Q: What surface does this minibinder cover on its target, a bacterial catechol 2,3-dioxygenase?

The target sequence: MFSHVTVGCTDLPRAAAFYDALLAPLGLERRPVTPDGGPEAACWVAPGQALPRFYVYIPLDGEPASAGNGSMVAFNAASAVAVNAAHEAALRHGGRDEGPPGPRPRYGHGYYGAYLRDPDGNKIHVAYRGDIRAD

The starting binder, 76 residues long: MELTIKNITPNSAFFLHNGDVKMVLYRVPKSPDSEEVILMAEDEGRILEIDGKLSIEEAIEKAKKYLEEKGYKVTQ

Here is the predicted structure of the unmutated complex.
Amino acid sequence: MFSHVTVGCTDLPRAAAFYDALLAPLGLERRPVTPDGGPEAACWVAPGQALPRFYVYIPLDGEPASAGNGSMVAFNAASAVAVNAAHEAALRHGGRDEGPPGPRPRYGHGYYGAYLRDPDGNKIHVAYRGDIRAD
Amino acid sequence: MELTIKNITPNSAFFLHNGDVKMVLYRVPKSPDSEEVILMAEDEGRILEIDGKLSIEEAIEKAKKYLEEKGYKVTQ
């Protein structure tokens, strides 16, 4: 479905540390970004996958980054414990709680999720969908 | 309880019981030049914290020893 998703930041080392911490318990890893004359960025992927990619970058136009009202990036988690780990890691690394980890039955049986803001105010969701397990 | 280790990446590993992820082992930054490794358990939170820059293999070995001392059986 997606090639990539990008969010903006004002301090790339800070944002990269936040996403390193958030995404590690979700099984994502840092991918090197080849300099191409565009904005400075950091990137994550699933192990062994070329796509999709998650980027955080300093906006190309030189304007300060801002969170999009009504925008949210949702990451998959393999379990409720991975949701809990990601949420705690985010809070320890400059994130803000927007909805603690817990069942979200409104979205389906076995749905477990948390909501956050990154250090730049971008809204993030982490979700485990127990109703769609492969077993 | 018997745990099986799966989904090993350079920064994380999952510990499963009967196909369900019960614990996540993961590496995070702690300060600009330091790291820690955390083992988080379902319903118990952080049960082990290891300061230092460890490979995921070293972190798994330490987590296995800790869990075995707690009475778990851990296989890879």

A: It lays a sheet of strands across a mostly helical patch. There the target offers small nonpolar side chains, including A24, P25, V81, A82 and A85, alongside polar N84 and charged E88 and R92. All structures and effects here come from comparing computed predictions, and none is measured.

Q: The first step is E36F, on the binder's fourth strand. What does it do?

A: It is predicted to be deleterious. The glutamate only grazes target R92, while the phenylalanine rests against it, and binder E49 gains a salt bridge to the same arginine. However, binder V28 loses its contact with target A21, and binder R46 its packing against target E88. Those losses may outweigh the gains, and the starting design remains the current lead.

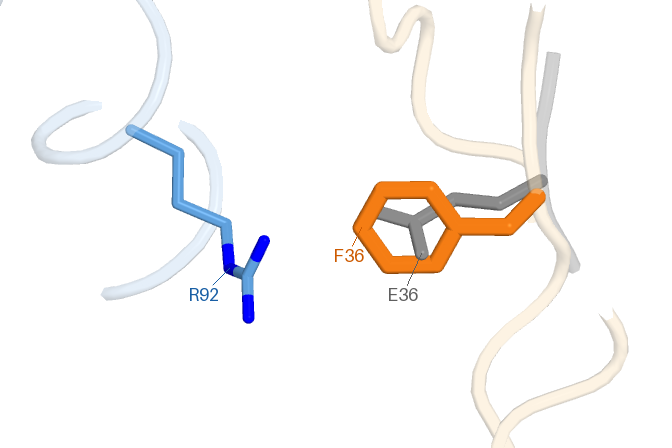
Binder replacement E36F beside target R92, with the old side chain in gray, the new one in orange and the target in blue. In every panel, a dashed line is a polar contact in that particular model; some don't hold up in repeat predictions, and the text doesn't count them.

Q: What about M40R, on the same strand?

A: It is predicted to diminish binding sharply. Binder M40 lies against target V81, N84, A85 and E88, and with arginine the binder can no longer be placed reliably. Burying a charge on this partly nonpolar surface is probably costly, even with an acidic residue nearby.

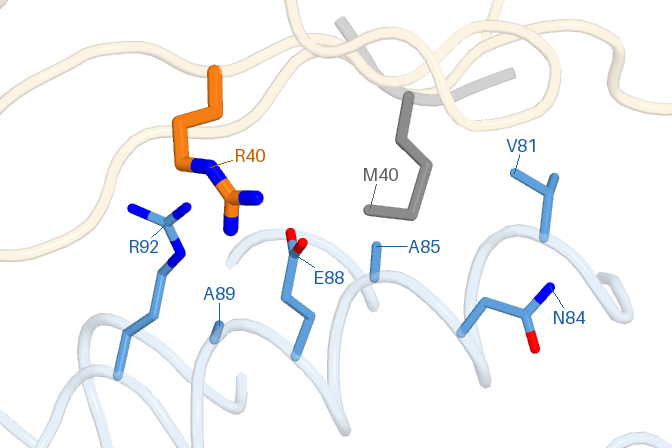
M40R, laid onto the earlier design's pose, with target V81, N84, A85, E88, A89 and R92.

Q: How does R27Q, on the third strand, fare?

A: This replacement is predicted to be neutral. Arginine and glutamine both just brush target A24, so there seems little to gain or lose, and the current lead keeps R27.

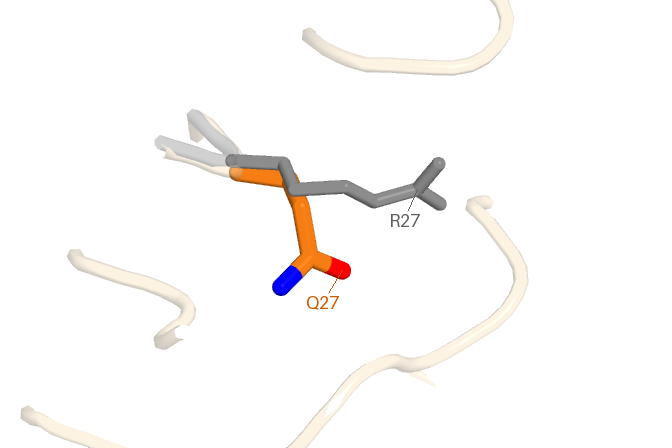
R27Q, with no target residue near enough to be drawn.

Q: And A41K, on the fourth strand?

A: The model finds essentially no difference, and it is not kept. Despite its length and charge, lysine has only the same glancing contact with target V81 as alanine. Neighbors along a strand point in opposite directions, which may explain why binder position 41 accepts a charge that position 40 does not.

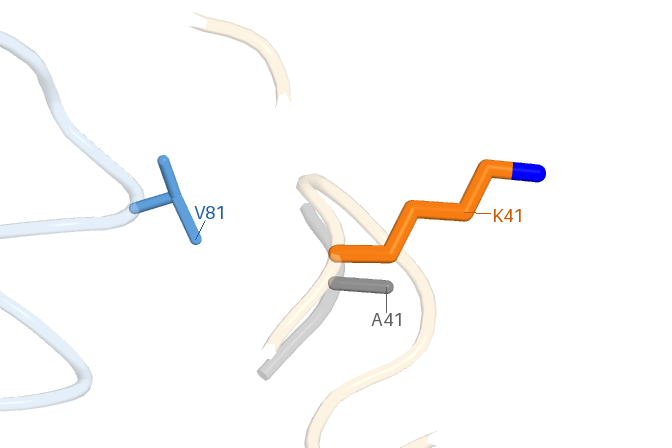
A41K beside target V81.

Q: What happens with F14H, on the second strand?

A: It is computed to be unfavorable. Binder F14 sits against target A78, whereas the smaller, more polar histidine only skims A78 and P25. The looser contact is a possible cause, though a single replacement cannot establish it.

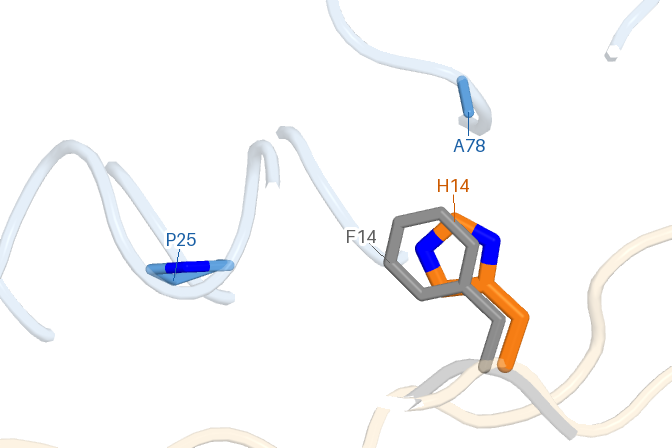
F14H with target P25 and A78.

Q: And F14V at the same position?

A: Predicted binding is about unchanged. Valine has no persistent contact with the target, and binder S12 loses its hydrogen bond to the backbone of target A24. Giving up the contact with A78 therefore need not hurt, which leaves the histidine result unexplained. The starting design is still the current lead.

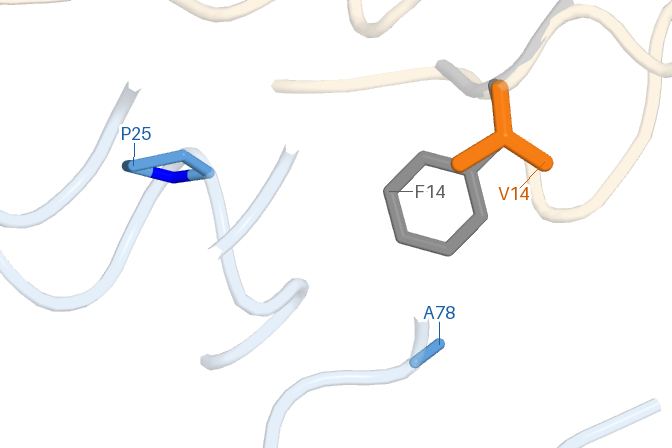
F14V with target P25 and A78.

Q: The next step is L16K+V28T+M40F, spanning the second, third and fourth strands. What is the outcome?

A: The combination is predicted to boost binding and becomes the current lead. Binder position 16 has no lasting target contact before or after. V28 lies against target A21 and H93, while T28 merely grazes A21 and A24. F40 keeps methionine's contacts with target N84, A85 and E88, and binder E42 takes over the one with V81. Binder S12 loses its hydrogen bond to target A24, and binder V24 its contact with target P25. A flat aromatic ring may cover the small A85 well, but with the replacements arriving together, none can take the credit alone.

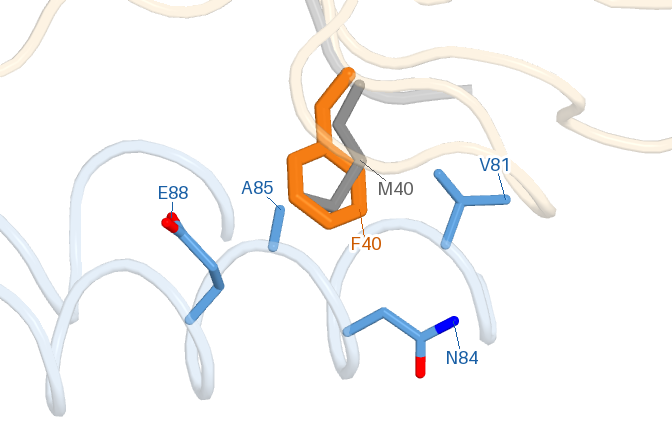
M40F with target V81, N84, A85 and E88.

Q: What does Y26M, on the third strand, do to that design?

A: The variant is less likely to bind, by the model. Binder Y26 spans target A24, P25 and A85, and methionine holds only P25 and A85. Binder T9, V24 and P29 pick up contacts with target P47, P25 and A17, respectively, but these apparently do not make up for the broad ring.

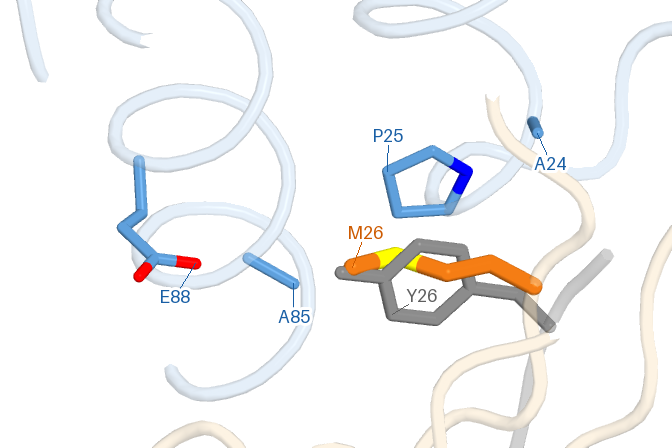
Y26M with target A24, P25, A85 and E88.

Q: How does F14E turn out?

A: It is predicted to be beneficial and joins the current lead. Phenylalanine's packing against target A78 gives way to a marginal contact from glutamate, so the contacts do not account for the gain. A charged side chain may suit a partly exposed spot, but polarity alone cannot be the reason, given the histidine result.

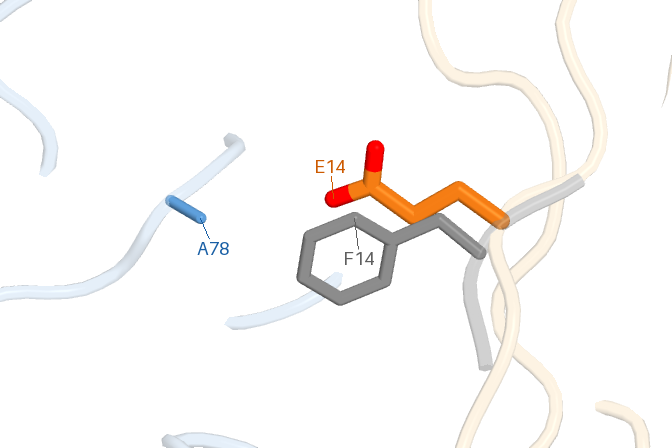
F14E beside target A78.

Q: What about Y26R+R27D+F40M?

A: Together they are computed to be highly unfavorable. No trustworthy bound arrangement emerges, so the new contacts are unknown. The step removes both rings that meet target A85 and reverses the charge at binder position 27. Since methionine at 40 supports an interface in the starting design, arginine at the nonpolar site of Y26 is a reasonable suspect, though its effect is not isolated.

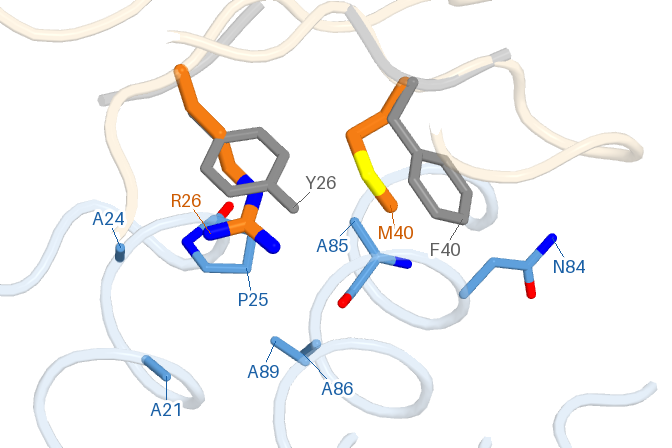
Y26R and F40M, laid onto the earlier design's pose, with target residues including A24, P25, N84 and A85.

Q: And Y26Q by itself?

A: That is predicted to be strongly deleterious. Glutamine retains target P25 but loses both A24 and A85, and new contacts from binder T9, V24 and P29 do not rescue it. Taken with methionine, this suggests that the site wants a broad, largely nonpolar side chain that bridges both stretches of target helix.

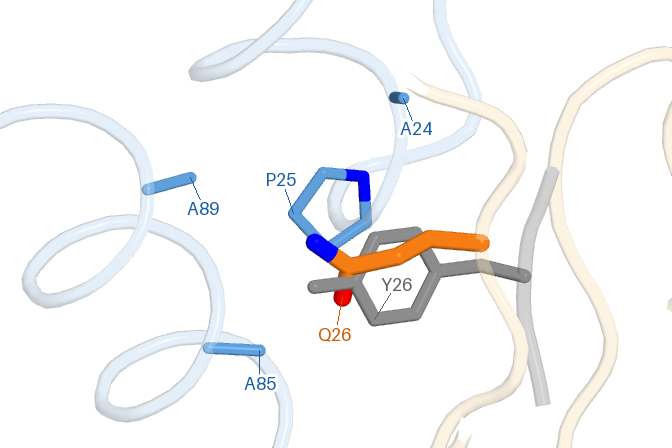
Y26Q with target A24, P25, A85 and A89.

Q: What comes of R27F+F40R+E42K?

A: By the model, this variant is far less likely to bind, and its position on the target is uncertain. It replaces the ring lying on target N84, A85 and E88, reverses the charge of the loop residue next to target V81, and alters a position that hardly reaches target A24. Arginine at 40 is also very unfavorable in the starting design and might be enough here, but the other replacements may contribute.

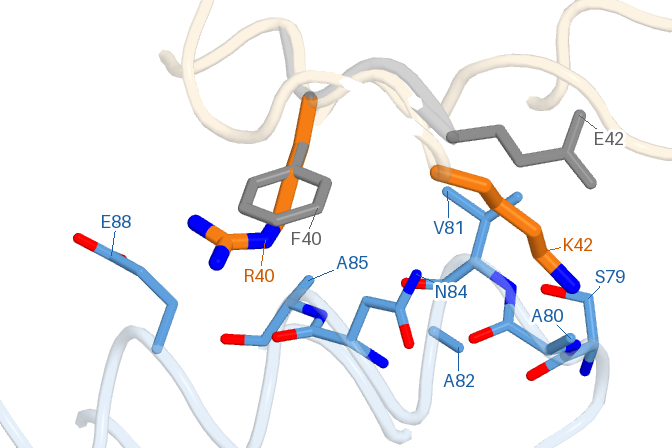
F40R and E42K, laid onto the earlier design's pose, with target residues including V81, N84, A85 and E88.

Q: How does F40I compare with the current lead?

A: It is predicted to diminish binding greatly. Phenylalanine covers target N84, A85 and E88, while isoleucine yields no dependable complex to inspect. Being hydrophobic is evidently not sufficient, and a side chain that branches close to the backbone may lack the reach or shape.

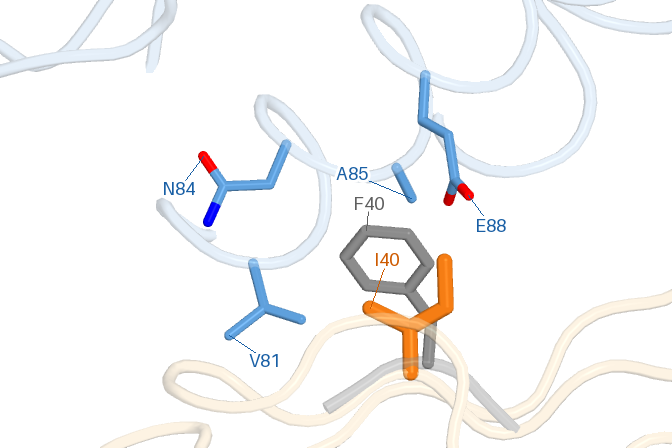
F40I with target V81, N84, A85 and E88.

Q: And F40N?

A: Asparagine is computed to be unfavorable. It still meets target A85 but lets go of N84 and E88, while binder T9, V24 and P29 gain contacts with target P47, A82 and A21, respectively. The shorter side chain probably covers too little of the helix.

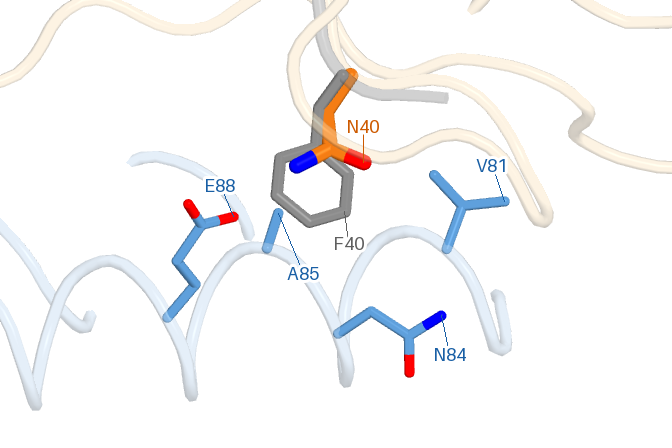
F40N with target V81, N84, A85 and E88.

Q: What does R46A, on the fifth strand, do?

A: A large loss of binding is predicted. Binder R46 lies along target E88 and R92 and forms a salt bridge with E88, whereas alanine scarcely reaches E88. The arginine's packing and charge pairing seem to be worth more than any repulsion from R92, and a new contact between binder P29 and target A21 does not compensate.

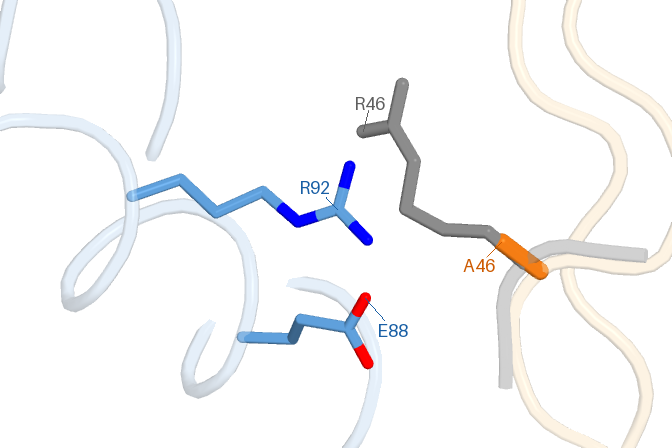
R46A with target E88 and R92.

Q: What is the result of F40V?

A: It is predicted to be severely deleterious. Of the ring's partners, target N84, A85 and E88, valine keeps only A85. Asparagine does the same at a smaller cost, so the early branching that valine shares with isoleucine may be an extra handicap.

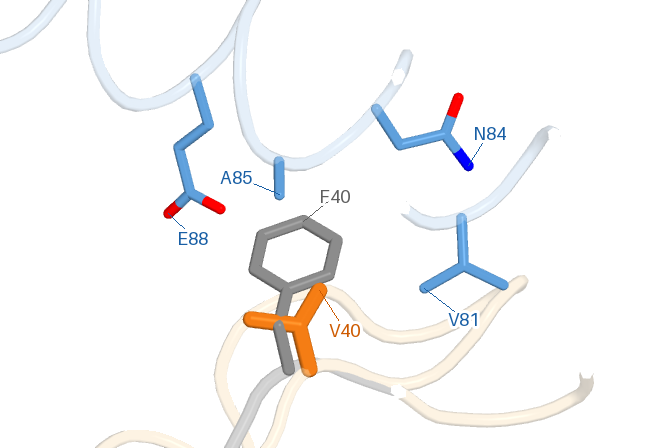
F40V with target V81, N84, A85 and E88.

Q: And K16Q, on the second strand?

A: The computed effect is neutral. Neither side chain stays in contact with the target, and the positive charge appears dispensable. The current lead keeps K16.

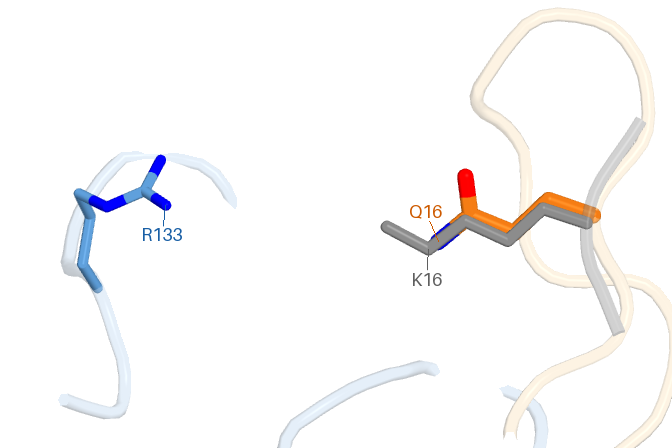
K16Q with target R133.

Q: How does V24M, on the third strand, fare?

A: It is predicted to boost binding and becomes the current lead. Going into this step, binder V24 rests only on target V81, while methionine reaches P25, V81 and A82. Its longer, flexible, nonpolar chain plausibly fills the space between the two helical stretches.

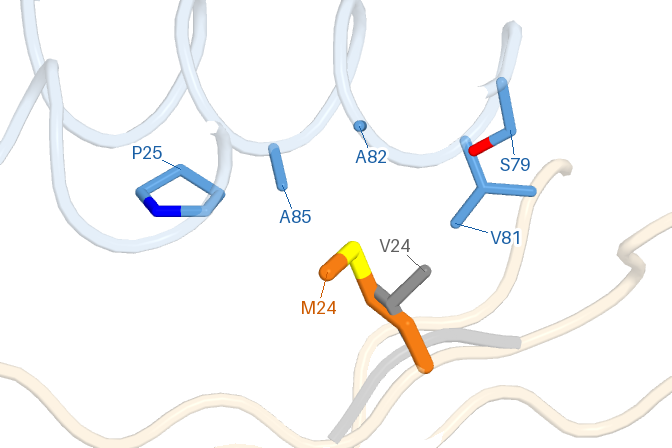
V24M with target P25, S79, V81, A82 and A85.

Q: Which design is best overall?

A: The one carrying F14E+L16K+V24M+V28T+M40F. By the model it is far more likely to bind than the starting design, and its interface is predicted with confidence.

Its sequence: MELTIKNITPNSAEFKHNGDVKMMLYRTPKSPDSEEVILFAEDEGRILEIDGKLSIEEAIEKAKKYLEEKGYKVTQ

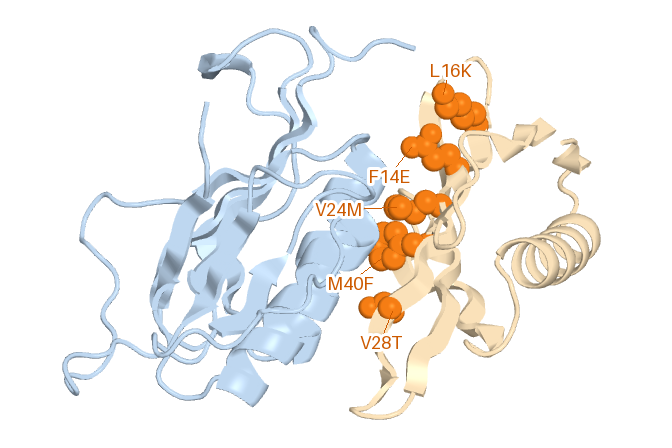
The whole final complex, with the target in pale blue, the binder in pale orange and the side chains that differ from the start as orange spheres.

Q: So what does this target want from a binder?

A: The predictions favor large, mostly nonpolar side chains over the target's small ones. That means methionine at binder position 24 against target P25, V81 and A82, tyrosine at 26 across A24, P25 and A85, and phenylalanine at 40 over N84, A85 and E88. They also favor arginine at 46 beside target E88 and R92, although the final model shows packing there without the earlier salt bridge. Around this core, binder V21 meets target S79 and V81, binder P29 meets target D20, and binder E42 lies against target V81 and makes a backbone hydrogen bond to N84.

Glutamate is preferred at binder position 14 for unclear reasons, and the single replacements at 16, 27 and 41 matter little. The predictions argue against trading away the ring at 26, putting arginine or short side chains at 40 (especially valine or isoleucine), trimming R46 to alanine, and placing histidine at 14 or phenylalanine at 36.